Designing a minibinder for a Gemmiger sigma factor-like protein

The target is a sigma factor-like helix-turn-helix DNA-binding protein from Gemmiger, or possibly one domain of it.

Target sequence: MDRTQREQTEEKIQWLSRYRKALRRQQLLAMDLEQARGMVLCHAPAVDGMPRASGHSDRTGRAAERLMRAETRCAAAAADTHRIRSEVQWSISTVFDPTQRELLRRRYLLGQTLTEISEQMHLEYRWVRRLHRKAVLRAVTELPPAS

Starting binder: MSFEERVKRWIRSALSSLRAAEPDEDPQKRPIARFLRRYFRGSPRARRSLRRMLASGELSEDDRRFLRQFLQ

Modelled complex:
């Protein structure tokens, strides 16, 4: 019993944690996009008509390809993050108790630690740990299937 | 995973959530009960999956009684 319930609780925690993880992935891809934009600016073609070394077009082409790939990955990550946020918000909305919903919102949408939640909600830390476990078990972490 | 399998998984997840509630909480007042009702009202395909799940013998009598309301 305790082992199976611990496994279920951990699965639900991992599912609810998807939004903050998606945000971190999006941040990393945004850094790659910014680097790719810089490479394009450094390799922009001259507009004065001067001849270029034979290697210039290879560097410009590689930079343009890297930028296009970074833009595509970043756009896909932003769409995933938005979708995952909505899914986690829906899961939190399946919890009846308003205090438990607020705890889940702070933990899984805002990314607060349980210590920060204890401070912000003016609840004792041991009580927050207990509420967190209850809230996780009560949240439905399976989406209604699309028709 | 098939649509029917996904519906069954979602139903089992909802039932697990209801079992985690305090003993004196009314399952009909839980938000998941409203989501289930709206979902099955809008999906004949999902209602067919629910009928098959109810007929399967895999559910407790309490769970069958609770879920039957979503076929009405």
């Amino acid at each position: 019993m305790d082992r199976t319930q611990r496994e279920q609780t951990e699965e639900k925690i991992q599912w609810l944690s998807r939004y903050r993880k998606a945000l971190r992935r999006q941040q990393l891809l945004a850094m790659d996009l910014e680097q790719a934009r810089g490479m394009v600016l450094c390799h922009a073609p001259a507009v004065d008509g001067m001849p270029r070394a034979s290697g210039h077009s290879d560097r410009t082409g590689r930079a343009a390809e890297r930028l296009m790939r970074a833009e595509t990955r970043c756009a896909a990550a932003a769409a995933d993050t938005h979708r995952i946020r909505s899914e986690v918000q829906w899961s939190i909305s399946t919890v009846f108790d308003p205090t438990q919903r607020e705890l889940l919102r702070r933990r899984y949408l805002l990314g607060q630690t349980l210590t920060e939640i204890s401070e912000q909600m003016h609840l004792e830390y041991r009580w927050v740990r207990r509420l967190h476990r209850k809230a996780v078990l009560r949240a439905v972490t399976e989406l209604p299937p699309a028709s | 995973m098939s649509f029917e399998e996904r519906v069954k998984r979602w139903i089992r997840s909802a039932l697990s959530s209801l079992r985690a509630a305090e003993p004196d909480e009314d399952p009909q007042k839980r938000p998941i009960a409203r989501f289930l009702r709206r979902y099955f009202r809008g999906s004949p395909r999902a209602r067919r999956s629910l009928r098959r799940m109810l007929a399967s013998g895999e559910l407790s009598e309490d769970d069958r009684r609770f879920l039957r309301q979503f076929l009405q």

All structures and binding effects described here are computed predictions, not measurements.

1. A21L+E22V brings a large predicted loss in complex formation. In the binder's first loop, E22 gives up salt bridges to target K134 and R138, while L21 settles against target F96. The lost charge pairing may matter, and the starting design stays.

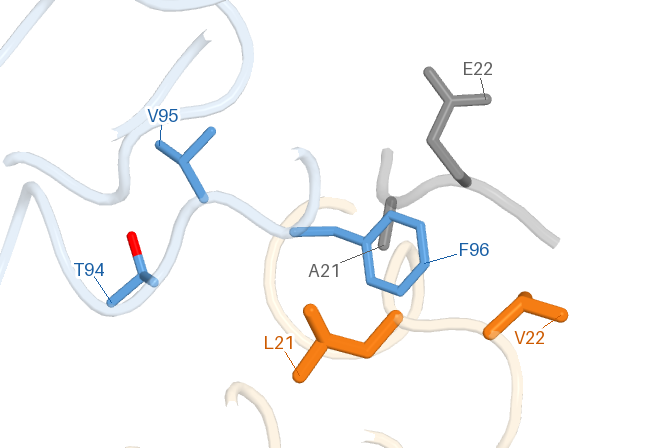
A21L+E22V near target T94, V95 and F96, with the old binder overlaid on the new pose, old side chains gray, new ones orange and target residues blue. Here and below, any dashes link polar atoms that lie close in one sampled model; the text follows the consensus of the predictions, so the two can differ.

2. Candidate P27D+P31N gains predicted affinity and becomes the best design so far. In helix 2, D27 reaches target F96, and N31 replaces proline's packing on target T94 with a hydrogen bond to its backbone. Binder Q28 also bonds there, and E25 takes over from E22 in pairing with target R138. These polar links plausibly help.

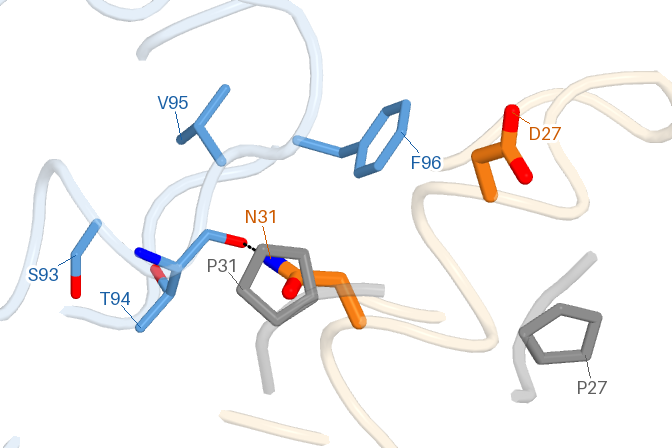
P27D+P31N beside target S93, T94, V95 and F96.

3. For E4D+S16V, predicted affinity is improved, and both helix 1 substitutions are kept. Position 4 makes no lasting contact either way. Where serine only grazes the target, the more hydrophobic V16 rests against its Q8 and K12, and binder S13 adds hydrogen bonds to target K12 and T141. Valine looks the likelier contributor.

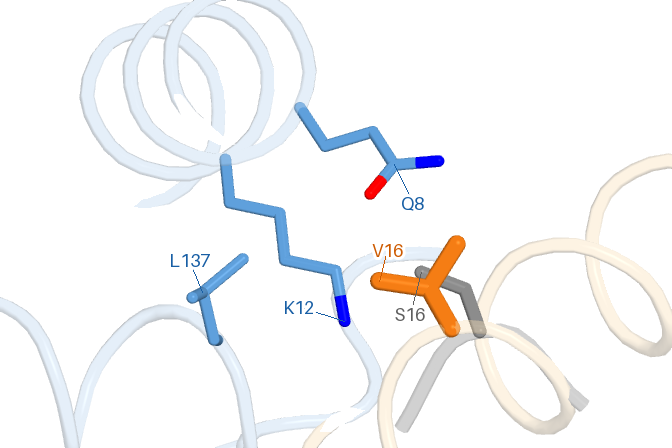
S16V with target Q8, K12 and L137.

4. Q28D+F35H causes a large loss in modelled binding and is dropped. The shorter D28 loses glutamine's hydrogen bonds to the target backbone at T94, F96 and R138. Further along helix 2, H35 still meets target W90 and T94 but leaves S93, and its more polar ring may suit that surface less well.

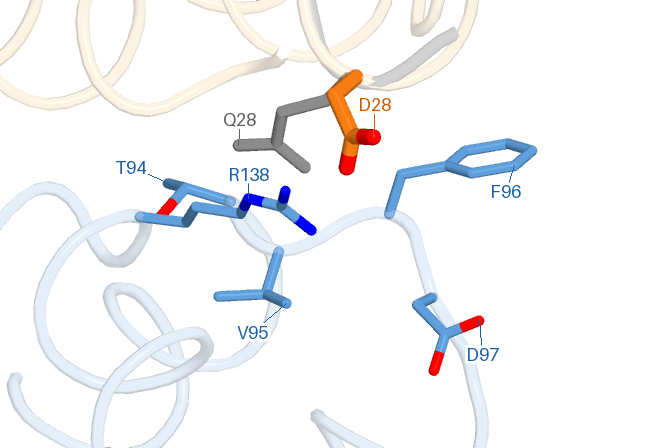
Q28D among target T94, V95, F96, D97 and R138.

5. Candidate W10F+A21L shows a predicted affinity gain and is the new best design so far. F10 gives up tryptophan's hydrogen bond to the target's E142 backbone, but keeps its packing on target W90 and E142 through P144 and adds V140. L21 lies against target R138, which alanine hardly reaches. Closer nonpolar packing may explain the gain, and A21L alone seems an unlikely cause of the first candidate's loss.

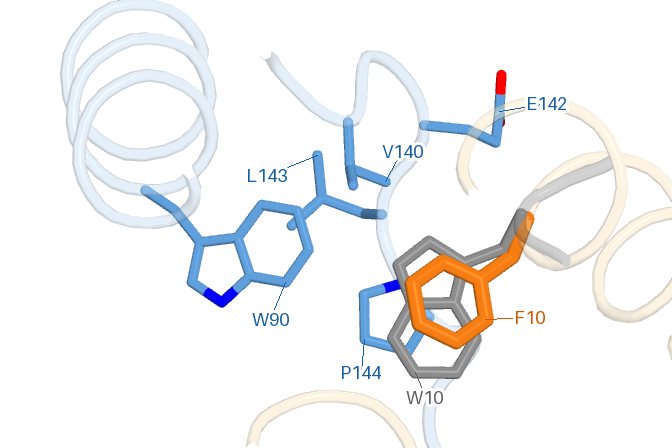
W10F with target W90, V140, E142, L143 and P144.

6. With R6K+L21Y, predicted affinity is badly compromised, so neither is kept. K6 still touches target P145, and Y21 still touches R138. Elsewhere, binder F10 loses target W90 and A14 loses V140. The bulkier tyrosine might shift helix 1, but the contacts leave the cause unclear.

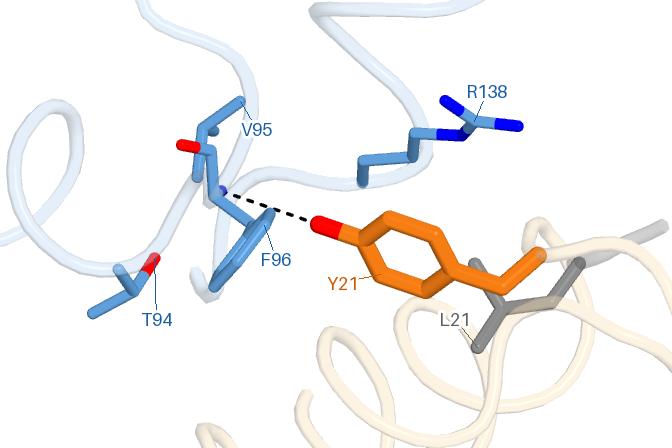
L21Y near target T94, V95, F96 and R138.

7. S17M+F35R produces a large predicted loss in binding and is discarded. Binder S17 hydrogen-bonds to target K12 and the backbone of L137, R138 and A139, whereas methionine, lacking a hydroxyl, only leans on R138. R35 bonds to target S93 but abandons W90. Either sacrifice could be costly.

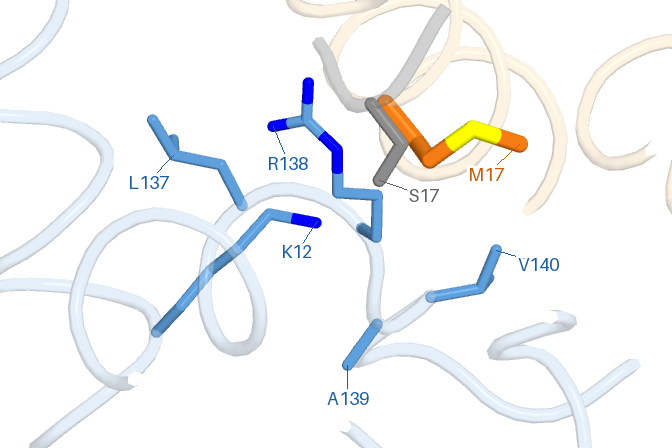
S17M with target K12, L137, R138, A139 and V140.

8. Candidate F10K+Y39F is about level in predicted affinity and is not adopted. K10 retains only W90 of its target partners, and F39 loses the packing on target P144 and P145 and the hydrogen bond to the latter's backbone. Binder R6 finds a salt bridge to target E87, though it also nears target R18 and R83. The contacts do not readily explain this tolerance.

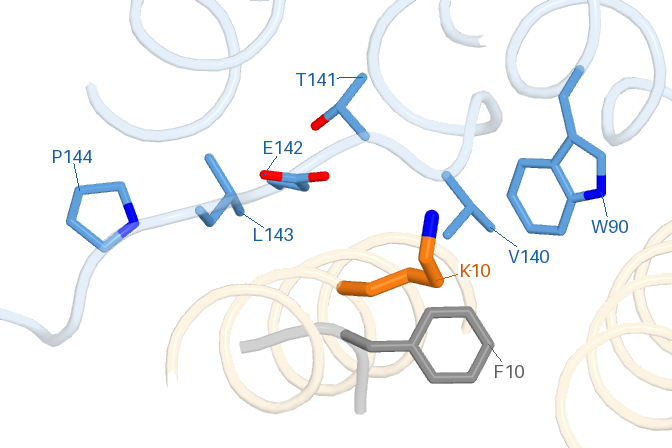
F10K with target W90 and V140 through P144.

9. For F10Y+R45S, predicted affinity is essentially unaltered, and the best design so far stands. Y10 keeps phenylalanine's contacts and adds target P145, suggesting room for a hydroxyl. Position 45, in helix 3, only brushes target S147 with either side chain.

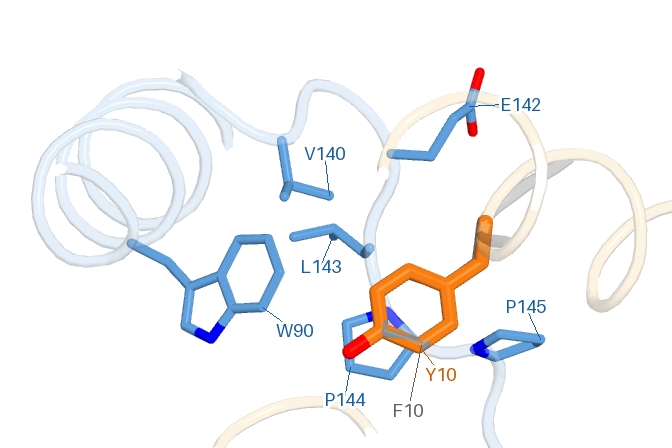
F10Y with target W90, V140 and E142 through P145.

10. A14L+S17Q means a loss in modelled binding and is set aside. Despite its size, L14 makes less contact with target V140 than alanine does. Q17 keeps several of serine's hydrogen bonds but loses the one to target A139, along with the packing on R138. This face of helix 1 may sit too close to the target for longer side chains.

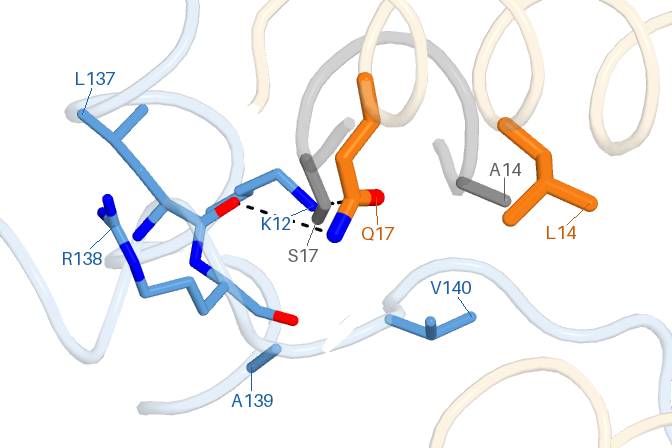
A14L+S17Q with target K12 and L137 through V140.

11. Candidate Q28N+Y39W loses predicted affinity and is not kept. W39 preserves tyrosine's contacts with target P144 and P145. N28, one carbon shorter than glutamine, still touches target F96 but loses the backbone hydrogen bonds to T94 and F96 and the packing on V95 and R138. As with aspartate, reach seems to be the problem.

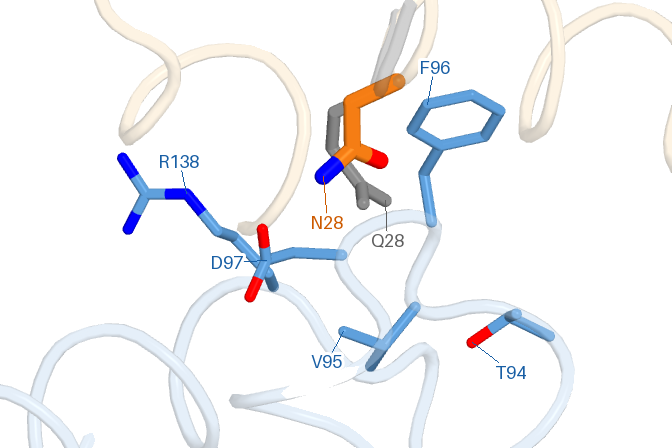
Q28N among target T94, V95, F96, D97 and R138.

12. With E25D+Y39I, predicted affinity is compromised, and both are dropped. D25 maintains the salt bridge to target R138, although binder A20 loses its backbone hydrogen bond to that residue. I39 leaves target P144 and P145 for W90. Since F39 also leaves those prolines with no net loss, their absence is an incomplete explanation.

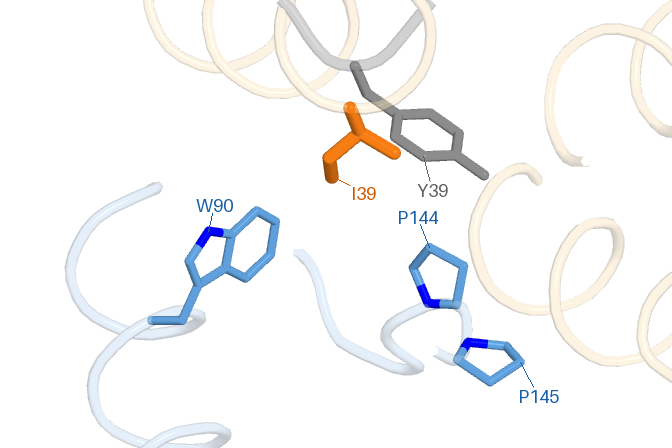
Y39I with target W90, P144 and P145.

13. A14L+F35S leads to a large predicted loss in complex formation and is discarded. L14 stays on target V140 this time, but little S35 scarcely reaches the W90, S93 and T94 surface that phenylalanine covers. The missing ring is a likely cause, though A14L also appears in an earlier loss.

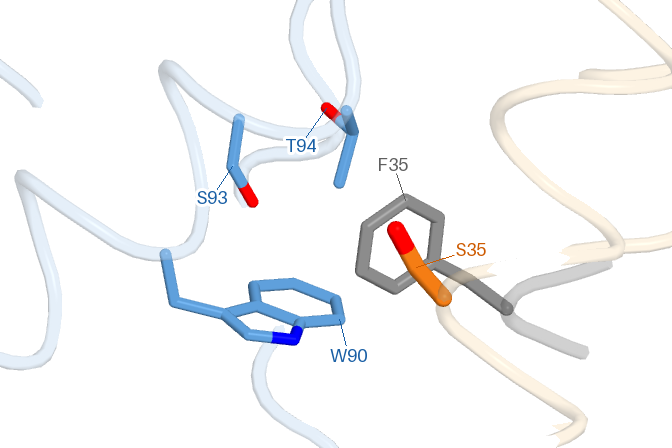
F35S facing target W90, S93 and T94.

14. Candidate N31L+F35Y comes out about even in predicted affinity and is not carried forward. L31 trades hydrogen bonds to the target's S93 and T94 backbone for packing on T94 and V95, while keeping F96. Y35 holds a ring against target W90 and T94 and hydrogen-bonds to S93. Retaining a large aromatic may be what sets it apart from histidine, arginine and serine.

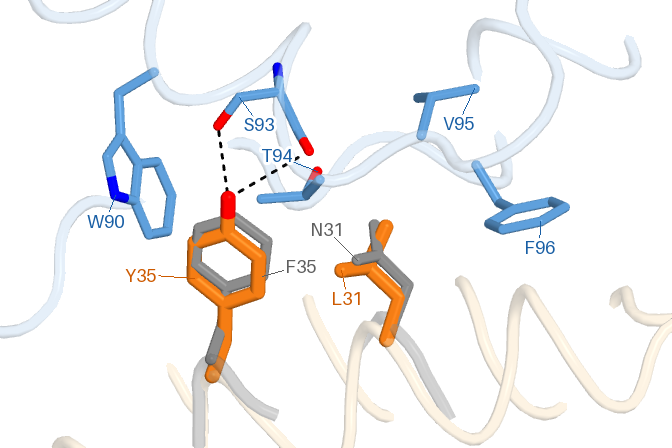
N31L+F35Y with target W90 and S93 through F96.

15. For R9Y+Y39A, predicted affinity is effectively unaltered, so the best design so far remains. Y9 lies against target E142 without arginine's salt bridge, and A39 only skims target P144. Neither the bridge nor tyrosine's grip on the target's tail appears essential.

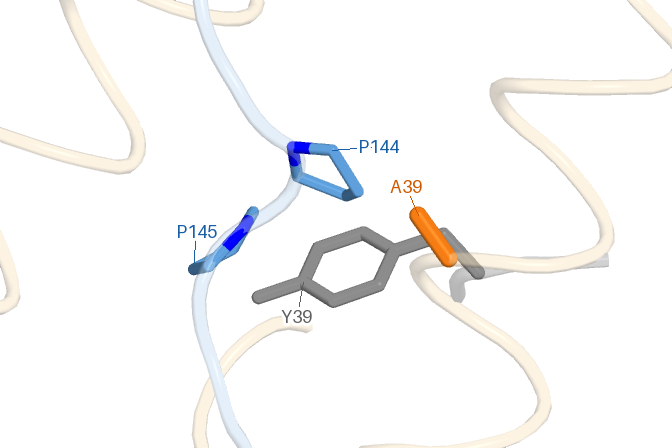
Y39A near target P144 and P145.

16. E25G+I32E brings a large loss in modelled binding and is dropped. Glycine removes the loop's salt bridge to target R138, and E32 largely gives up isoleucine's contact with target V140. Losing a charge pair and placing an acid beside a hydrophobic residue could both hurt.

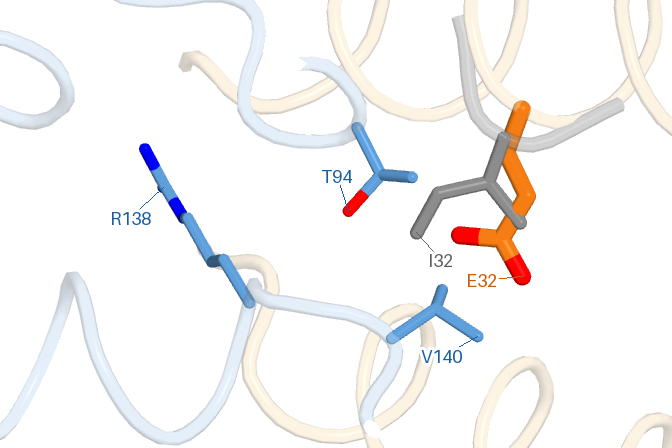
I32E with target T94, R138 and V140.

17. Candidate F3G+R6I leaves predicted affinity about the same and is not adopted. Both original side chains rest on target P145, whereas G3 has no lasting contact and I6 moves to target P144. The start of helix 1 seems to contribute little through these contacts.

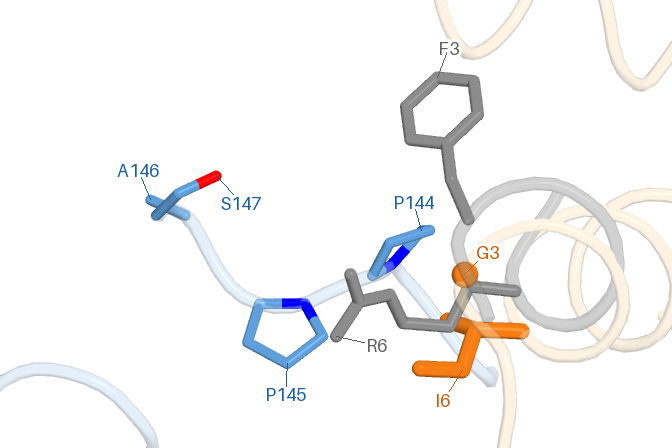
F3G+R6I near target P144 through S147.

The best design overall is candidate 5, which carries E4D+W10F+S16V+A21L+P27D+P31N and is predicted to bind far better than the starting design, with a confidently modelled interface.

Final binder: MSFDERVKRFIRSALVSLRALEPDEDDQKRNIARFLRRYFRGSPRARRSLRRMLASGELSEDDRRFLRQFLQ

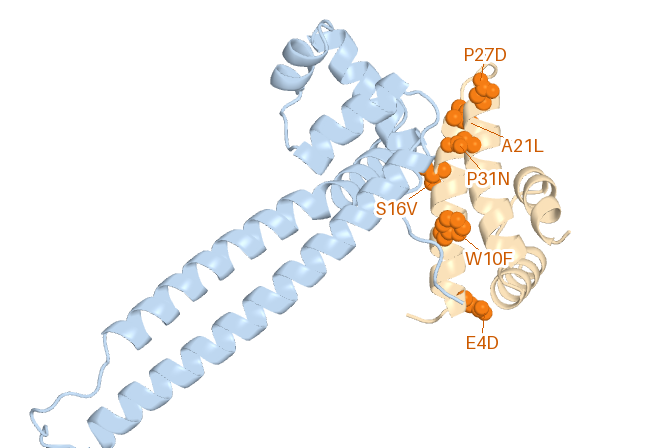
The final complex, with the target pale blue, the binder pale orange and side chains that differ from the start as orange spheres.

So what does this target want? Substitutions come in pairs, so preferences at single positions are inferences. On binder helix 2, the predictions favor phenylalanine or tyrosine at 35 against target W90 and T94, a hydrophobic residue at 32 against V140, and glutamine at 28, long enough to bond to the backbone at T94 and F96. D27 with N31 suits the same target stretch, though leucine at 31 is tolerated alongside Y35.

On helix 1 and the following loop, they favor small A14 by target V140, S17 bonding to target K12 and the L137 to A139 backbone, and V16 against target Q8 and K12. Target R138 is best served by an acidic partner such as E25, with leucine at 21. F10 packs broadly around target W90 and V140, but tyrosine and even lysine are tolerated in the pairs tried.

Binder positions 3, 9 and 45 look permissive, while 6 and 39 give mixed results. The predictions argue against shortening Q28, enlarging A14, S17 or L21, putting a charge at 32, stripping the loop of its acidic partner for target R138, and replacing the ring at 35 with a small or strongly polar side chain.